Q: The target is the ATP synthase epsilon chain from Phycisphaerae: MTTFHCKIVTPSEAVLDEEVQYVSFQAFDGQQGVMRGASPFLSKLGGGVCRIDSATGSTEYVLAGGFAQMNQNSLVLLADGAELASSINPEDAQKKVSQADAKVNAVNEKPLTLAQRESIENEQSLARARLTASRRR

The starting minibinder is: QRRRRRLKAMKLFLKFLISLLPRLSRIKRRFPKNPDDDPEPPPIPRPPPPPPDDDYDHNYPFKPRSYKSLLQLIYHVIIKIRKWKAALAALKRQ

The two are predicted to dock like this:
């Protein structure tokens, strides 16, 4: 059995702290996968779906963004928030997507700072990830 | 009790965030002063073997590919630390 240690830590709680077989998460430049023996890395997390495979089964979280750190077969995901996919109401997730999409569309009508644009786009990415995760239940 | 658990969790989160800075600082010191120069990793006599699984991103190295992207990463860490230090101070006042 090939496992490594994984922690998911948020400001509210330590969401996960166990031995796992595989983790995928949304890095700033795409979805990334990690298994035992992965080279050390430090990366920025995007808002997105995080899948955890362990001996007991698979679990999905939606992470709000942060950082991922891998070293010596220990992966730490530092996220501003984490939401268990099975707990997400699909109707609420759809509403959030519609609201976020509207904000992105409005950007073309108003000049915004780079930070404001980035925030609106991050909100959209997270909302879409929540909807996707809610439908896999 | 719930407030105590949130203080503990937020302190732990901040501890992990702050711990990223020394690691990034060591990486920054190893970068050349020319931002467009990317130092080669230590020589490997043969190419490394293929990764054990397709879901591992072999092109995702430990160190950032450029000095500019390293500075962006450091900036994001610092901003996050400032945000959550302020949030911790606010929680302590409750």
């Amino acid at each position: 059995m090939t496992t490594f240690h994984c922690k998911i830590v948020t400001p509210s709680e330590a969401v996960l702290d166990e031995e796992v077989q595989y983790v995928s998460f949304q890095a700033f430049d795409g979805q990334q996968g990690v298994m035992r023996g992965a080279s050390p890395f430090l990366s920025k997390l995007g808002g997105g779906v995080c899948r955890i495979d362990s001996a007991t089964g698979s679990t999905e979280y939606v992470l709000a963004g942060g950082f991922a750190q891998m070293n010596q077969n220990s992966l730490v995901l530092l996220a501003d928030g984490a939401e268990l996919a099975s707990s997400i109401n699909p109707e609420d997730a759809q509403k959030k997507v519609s609201q976020a999409d509207a904000k992105v569309n409005a950007v073309n009508e108003k000049p915004l700072t780079l930070a404001q644009r980035e925030s609106i786009e991050n909100e959209q990415s997270l909302a879409r990830a929540r909807l996707t995760a809610s439908r896999r239940r | 009790q719930r407030r105590r658990r949130r203080l503990k969790a937020m302190k732990l989160f901040l501890k992990f965030l702050i711990s990223l800075l020394p690691r990034l600082s060591r990486i920054k010191r190893r970068f050349p002063k020319n931002p467009d120069d990317d130092p080669e990793p230590p020589p490997i006599p043969r190419p490394p073997p293929p990764p054990p699984d397709d879901d591992y991103d072999h092109n995702y190295p430990f160190k950032p590919r450029s000095y500019k992207s390293l500075l962006q990463l450091i900036y994001h860490v610092i901003i996050k630390i400032r945000k959550w230090k302020a949030a911790l101070a606010a929680l302590k006042r409750q």

A: All structures and binding changes described here are computed predictions, not experimental observations.

Q: Binder Ala9, in helix 1, packs on target Ser12, while binder loop residue Tyr56 grazes target Ala38. Is p.Ala9Lys/p.Tyr56Asn predicted to engage the target more strongly?

A: No, far less strongly. No reliable pose emerges. A long lysine may crowd the target's Ser12 loop, though either swap could be responsible.

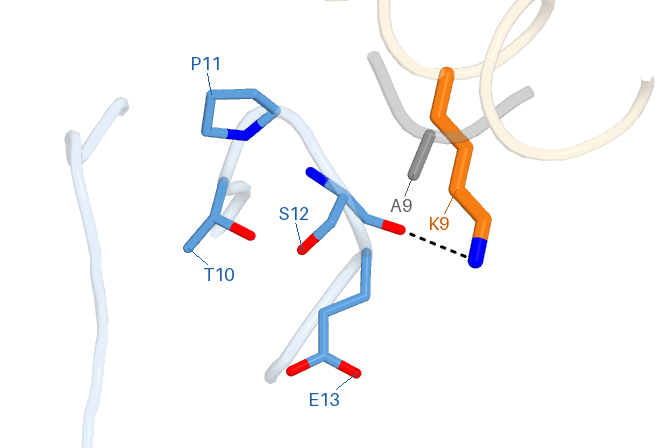
The p.Ala9Lys swap near target Thr10, Pro11, Ser12 and Glu13, with the old side chain gray, the new one orange and target residues blue. Dashes in these pictures mark polar contacts in a single prediction; a bond that most other predictions lack is treated as absent in the text.

Q: Binder Pro42 sits in a loop with no steady target contact. How is p.Pro42Ser categorised?

A: As affinity-neutral in the prediction. The pose shifts, but serine finds no lasting partner either.

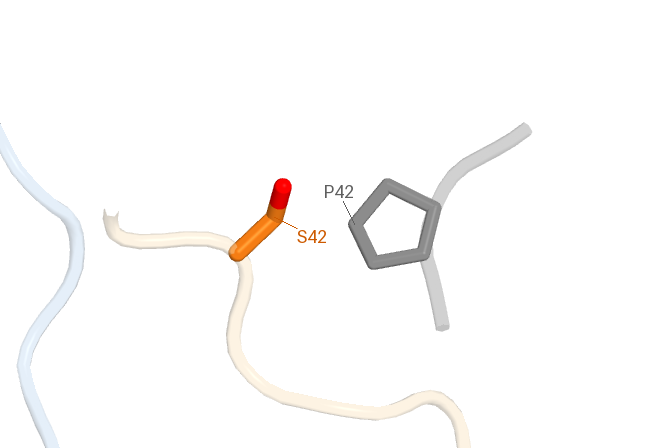
The p.Pro42Ser swap, with no target residue close enough to draw.

Q: Binder Phe13, in helix 1, packs on target Val9, Thr10, Pro11, Leu78 and Ala79. Binder loop residue Tyr60 has no stable contact. Would p.Phe13Leu/p.Tyr60Phe improve on the parent sequence?

A: No, a large predicted setback, with no convincing pose. Leucine may be too small to cover that mostly nonpolar patch, but the swaps cannot be separated.

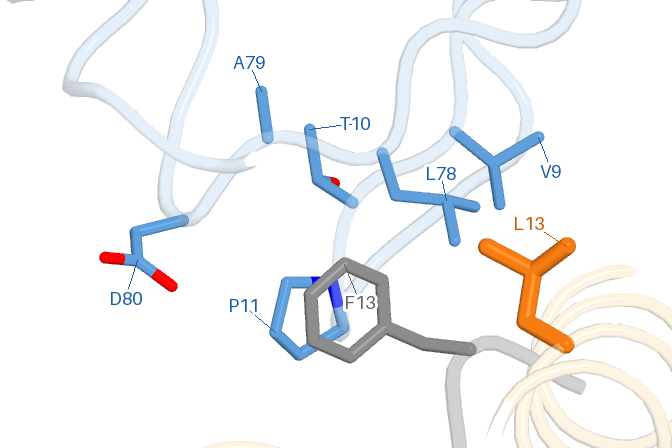
The p.Phe13Leu swap near target Val9, Pro11, Leu78 and Ala79.

Q: Binder Lys80, in helix 2, packs on target Phe67 and Asp80 and forms a salt bridge with the latter. What is expected of p.Tyr60Phe/p.Lys80Pro, which also alters that contact-free loop tyrosine?

A: Binding is likely much impaired, and the binder cannot be placed confidently. Proline lacks a backbone amide hydrogen and may break the helix, although p.Tyr60Phe, shared with the previous candidate, could contribute.

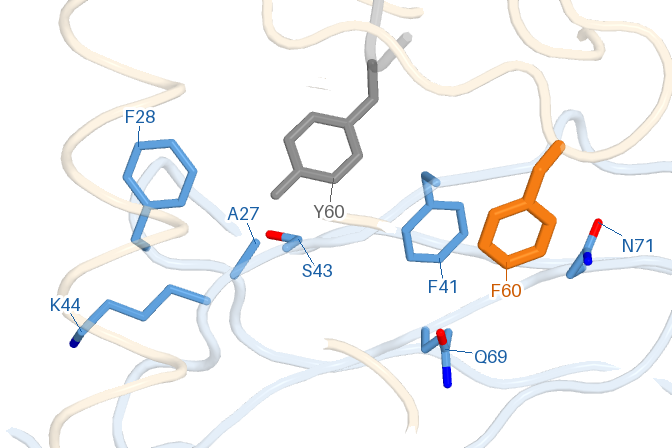
The p.Tyr60Phe swap near target Phe28, Phe41, Ser43 and Lys44.

Q: In helix 1, binder Met10 packs on target Pro11 and shares a backbone hydrogen bond with it, while binder Leu17 rests on target Phe67. What is the expected outcome of p.Met10Phe/p.Leu17Arg?

A: Probably greatly diminished binding, with no dependable pose. Arginine may bury a charge on a nonpolar surface, or the new ring may crowd Pro11.

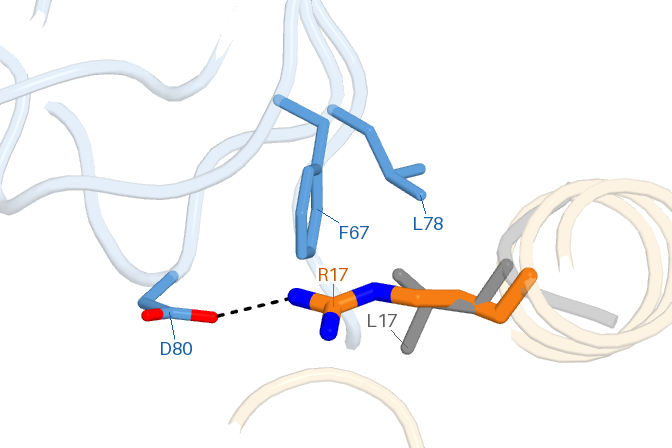
The p.Leu17Arg swap near target Phe67, Leu78 and Asp80.

Q: Binder Tyr56 only brushes target Ala38. Is p.Tyr56Val predicted to strengthen engagement?

A: No, it engages about as strongly. The pose moves and valine makes no steady contact. The ring seems dispensable, which casts more suspicion on p.Ala9Lys in the first candidate.

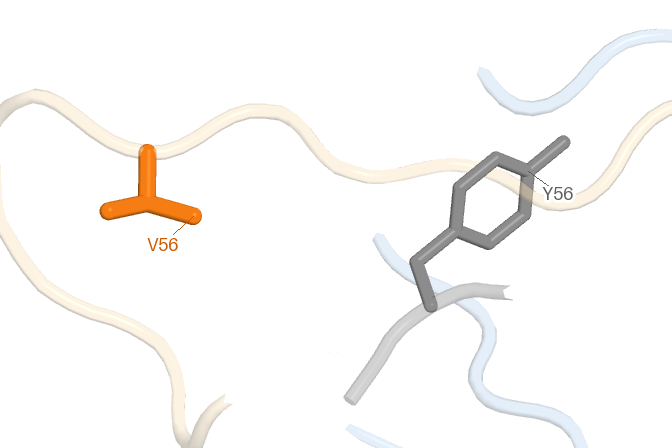
The p.Tyr56Val swap, with no target residue in drawing range.

Q: Binder Phe13 covers the target patch around Val9, Pro11 and Leu78. How is p.Phe13Lys alone categorised?

A: As strongly affinity-reducing in the prediction, leaving no credible pose. This swap isolates the position, and suggests that a flexible, charged chain cannot replace a broad hydrophobic ring there.

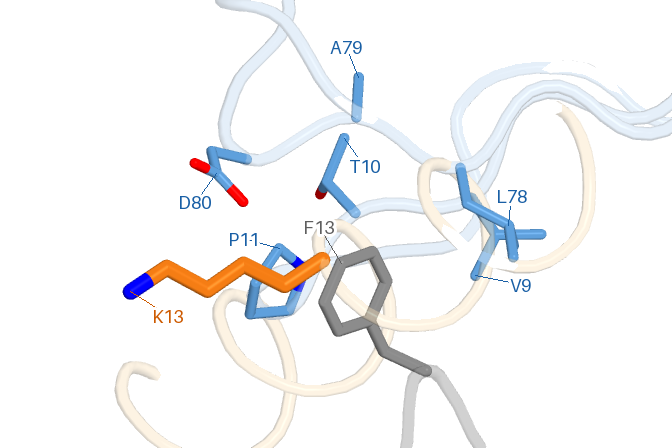
The p.Phe13Lys swap near target Val9, Pro11, Leu78 and Ala79.

Q: Binder Asp55 is a loop residue without a lasting target contact. Would p.Asp55Pro be an improvement?

A: No, a lateral change is predicted. The pose shifts and proline stays unengaged, so neither charge nor flexibility seems important here.

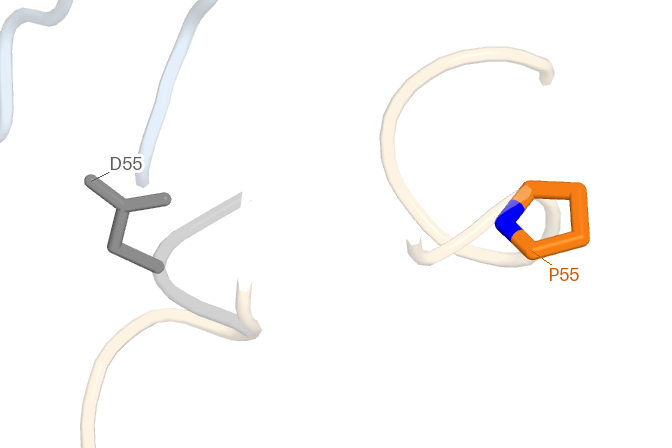
The p.Asp55Pro swap, with no target residue near enough to show.

Q: Binder Lys80 lies against target Phe67 and pairs with target Asp80. What is expected of p.Lys80Ser relative to the parent sequence?

A: Binding is likely improved, and this candidate becomes the parent sequence. In a shifted pose, serine keeps the Phe67 contact and gives up the salt bridge. A smaller residue may let the helix settle better, without proline's disruption of the backbone, though the contacts alone do not explain the gain.

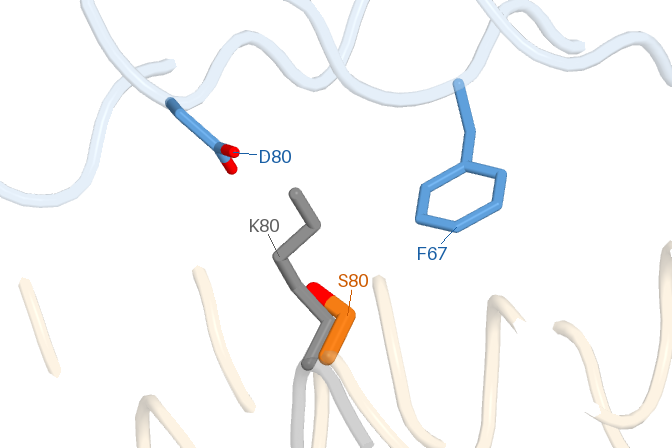
The p.Lys80Ser swap near target Phe67 and Asp80.

Q: Binder Phe13 sits on the target's Val9, Pro11 and Leu78 patch, while binder loop residue His58 has no steady partner. What is the expected outcome of p.Phe13Thr/p.His58Leu?

A: Probably greatly diminished binding, without a trustworthy pose. The loop swap is not excluded, but leucine, lysine and threonine at binder position 13 all accompany large losses, suggesting that the ring matters.

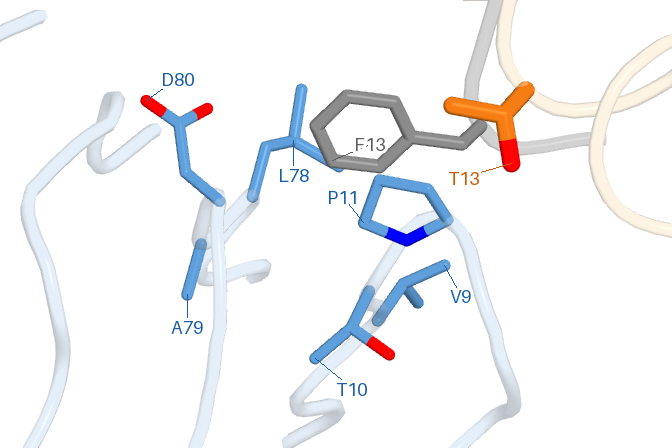
The p.Phe13Thr swap near target Val9, Pro11, Leu78 and Ala79.

Q: Binder Pro42 still lacks a steady contact. Is p.Pro42Ser predicted to engage more strongly now that the parent sequence carries Ser80?

A: No, about as strongly. Serine remains unengaged. The pose shifts and binder Tyr56 reaches target Gln31, with no evident benefit.

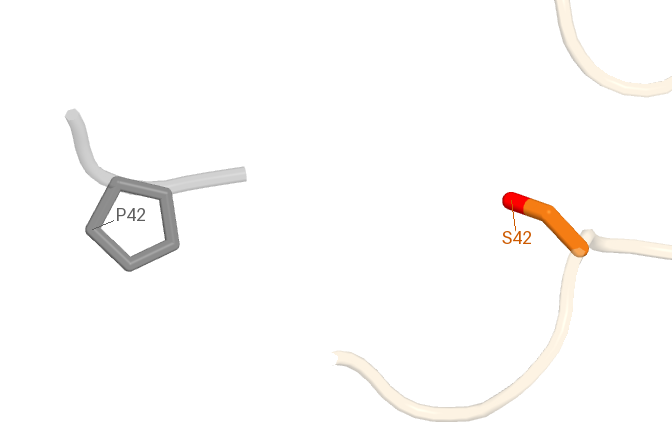
The p.Pro42Ser swap, with no target residue close enough to appear.

Q: In helix 1, binder Ala9 touches target Ser12, and binder Leu20 packs on target Leu42, Phe67, Gln69 and Leu78. How is p.Ala9Ser/p.Leu20Ile categorised?

A: As affinity-neutral in the prediction. In a shifted pose, serine keeps the Ser12 contact and adds a hydrogen bond to its backbone, while isoleucine retains only Leu42 and Phe67. Both conservative swaps may be tolerated, or a gain may offset a loss.

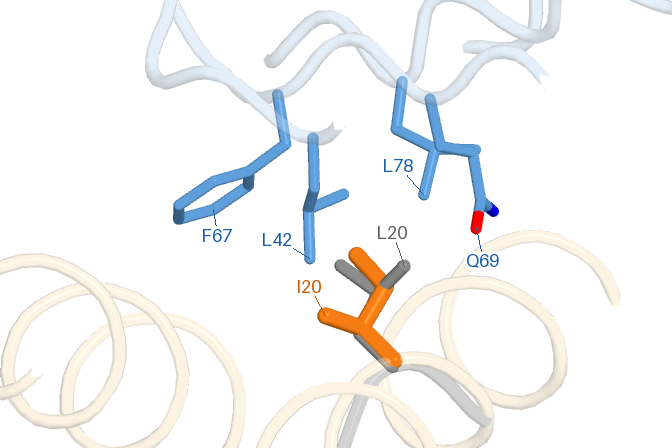
The p.Leu20Ile swap near target Leu42, Phe67, Gln69 and Leu78.

Q: Binder Glu40, in a loop, makes no consistent target contact. Would p.Glu40Lys improve on the parent sequence?

A: No, the predicted change is lateral. Lysine finds no partner either, presumably leaving the reversed charge in solvent.

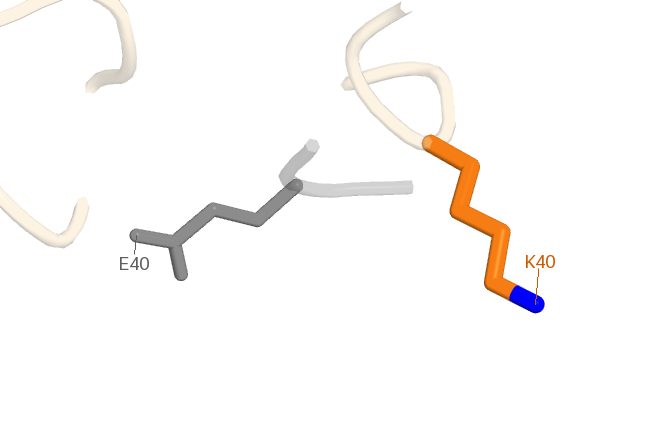
The p.Glu40Lys swap, with no target residue in drawing range.

Q: Among the binder's loop residues, Asp53 has no stable contact and Pro61 grazes target Pro40. What is expected of p.Asp53Glu/p.Pro61Asn?

A: Binding is likely comparable to the parent sequence. The pose moves and neither new residue holds a contact, so the light touch on Pro40 probably matters little.

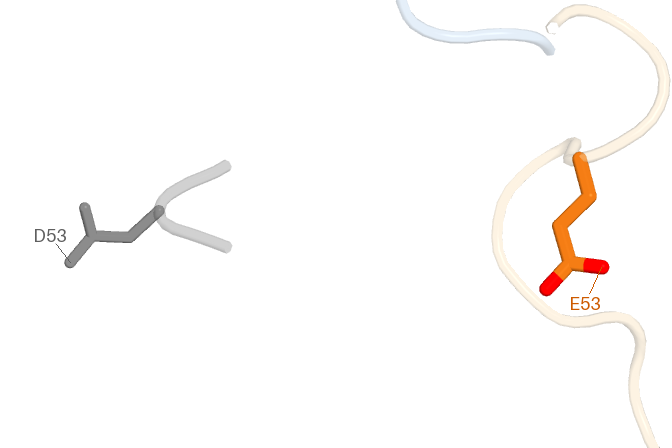
The p.Asp53Glu swap, with no target residue near enough to show.

Q: Binder Pro41 is another loop residue with no lasting partner. What is the expected outcome of p.Pro41Phe?

A: Probably unchanged binding. The pose shifts, but the ring finds no target surface to settle on.

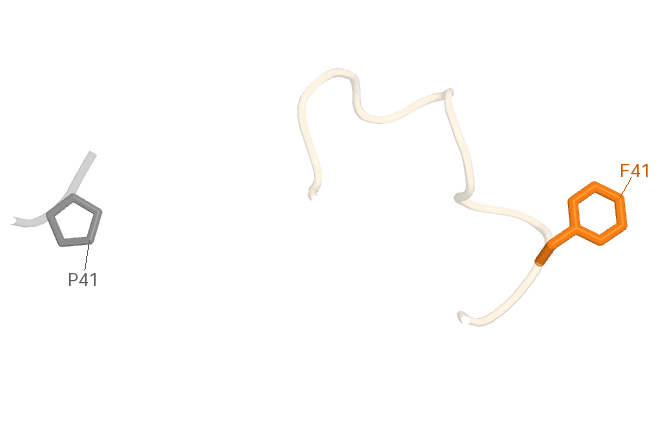
The p.Pro41Phe swap, with no target residue close enough to draw.

Q: Binder Pro61 just skims target Pro40. Is p.Pro61Lys predicted to engage the target more strongly?

A: No, about as strongly. Lysine packs on target Ser39 and Phe41 in a shifted pose. Binder Arg46 also gains a salt bridge with target Asp29, and binder His58 meets target Met35. These loop contacts may be too mobile to add much.

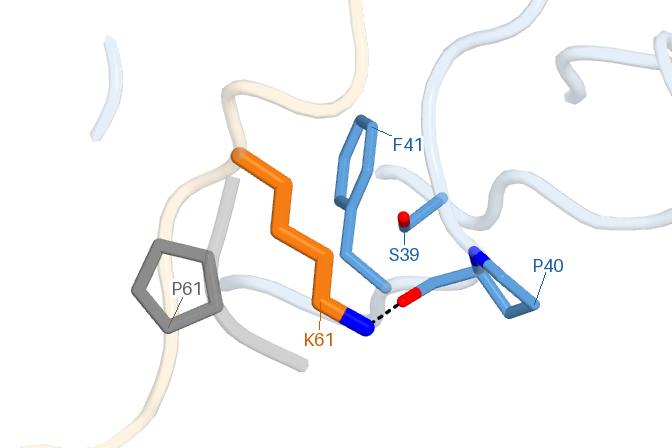
The p.Pro61Lys swap near target Ser39, Pro40 and Phe41.

Q: Binder Leu20 packs on target Leu42, Phe67, Gln69 and Leu78, while binder loop residue Arg46 brushes target Gln32. How is p.Leu20Ser/p.Arg46Glu categorised?

A: As affinity-reducing in the prediction. Serine keeps only Leu42, glutamate has no steady contact, and binder Arg23 loses its hydrogen bond to target Gln69. The shifted pose adds a backbone hydrogen bond from binder Phe16 to Gln69 and packs binder Leu17 and Tyr60 on target Leu78 and Phe41 respectively, without making up the difference. Since isoleucine appears tolerated at position 20, lost hydrophobic bulk is a plausible cause, though neither swap is isolated.

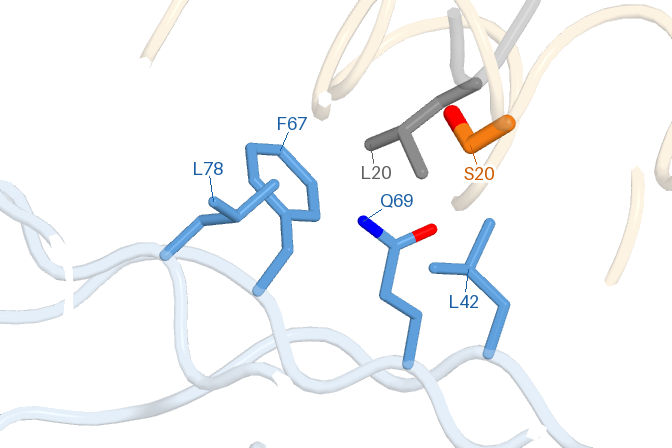
The p.Leu20Ser swap near target Leu42, Phe67, Gln69 and Leu78.

Q: Binder loop residue Phe62 packs on target Phe41. Binder Trp84, in helix 2, packs on target Pro11 and Asp80 and hydrogen-bonds to that aspartate. Would p.Phe62Pro/p.Trp84Tyr improve on the parent sequence?

A: Yes, an improvement is predicted, and both swaps are kept. Proline makes no steady contact, while tyrosine preserves the Pro11 packing and the hydrogen bond to Asp80. The pose shifts, bringing binder Pro48 onto target Met35, and binder Tyr56 and His58 onto target Gln31. Proline may reshape the loop, or the smaller ring may fit better; neither swap can be credited alone.

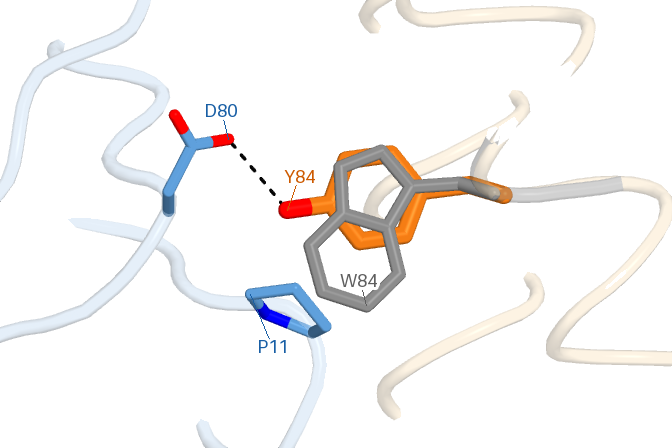
The p.Trp84Tyr swap near target Pro11 and Asp80.

Q: Which design is best overall?

A: The one carrying p.Phe62Pro/p.Lys80Ser/p.Trp84Tyr, which is predicted to be far better than the start and has a confidently modelled interface: QRRRRRLKAMKLFLKFLISLLPRLSRIKRRFPKNPDDDPEPPPIPRPPPPPPDDDYDHNYPPKPRSYKSLLQLIYHVIISIRKYKAALAALKRQ

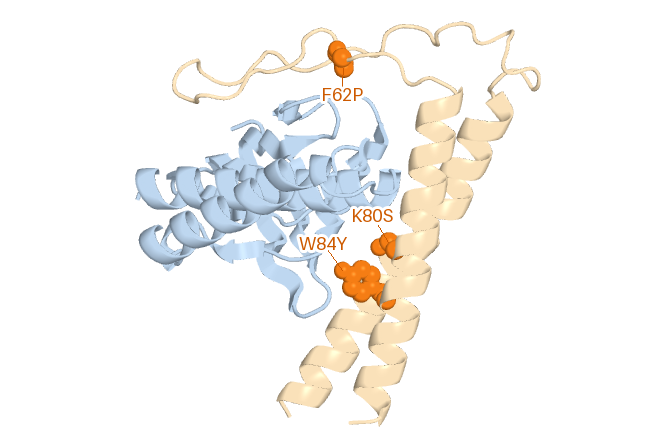
The final complex, with the target pale blue, the binder pale orange and side chains that differ from the start as orange spheres.

Q: What does this target want from a binder?

A: The predictions favor hydrophobic packing on the target's strands around Val9, Leu42, Phe67, Val76 and Leu78. In binder helix 1, the clearest preference is for the ring of Phe13, with a bulky aliphatic residue favored at 20 and probably a small one at 9. Binder Phe16, Leu17 and Leu24 extend that face, while Arg23 hydrogen-bonds to target Gln69 and the Met70 backbone, though none of these is tested alone.

In helix 2, binder Leu73, His76, Val77 and Ser80 gather on target Phe67. The predictions prefer serine to lysine at 80, despite the lost salt bridge, and accommodate an aromatic hydrogen-bond donor at 84, beside target Pro11 and Asp80.

The binder's long loop reaches target Gln31, Met35 and Arg51 in the final model, but its single swaps change little, even when they add contacts. The predictions argue against replacing Phe13 and, less certainly because those swaps come in pairs, against lysine at 9, arginine at 17, serine at 20 and proline within helix 2.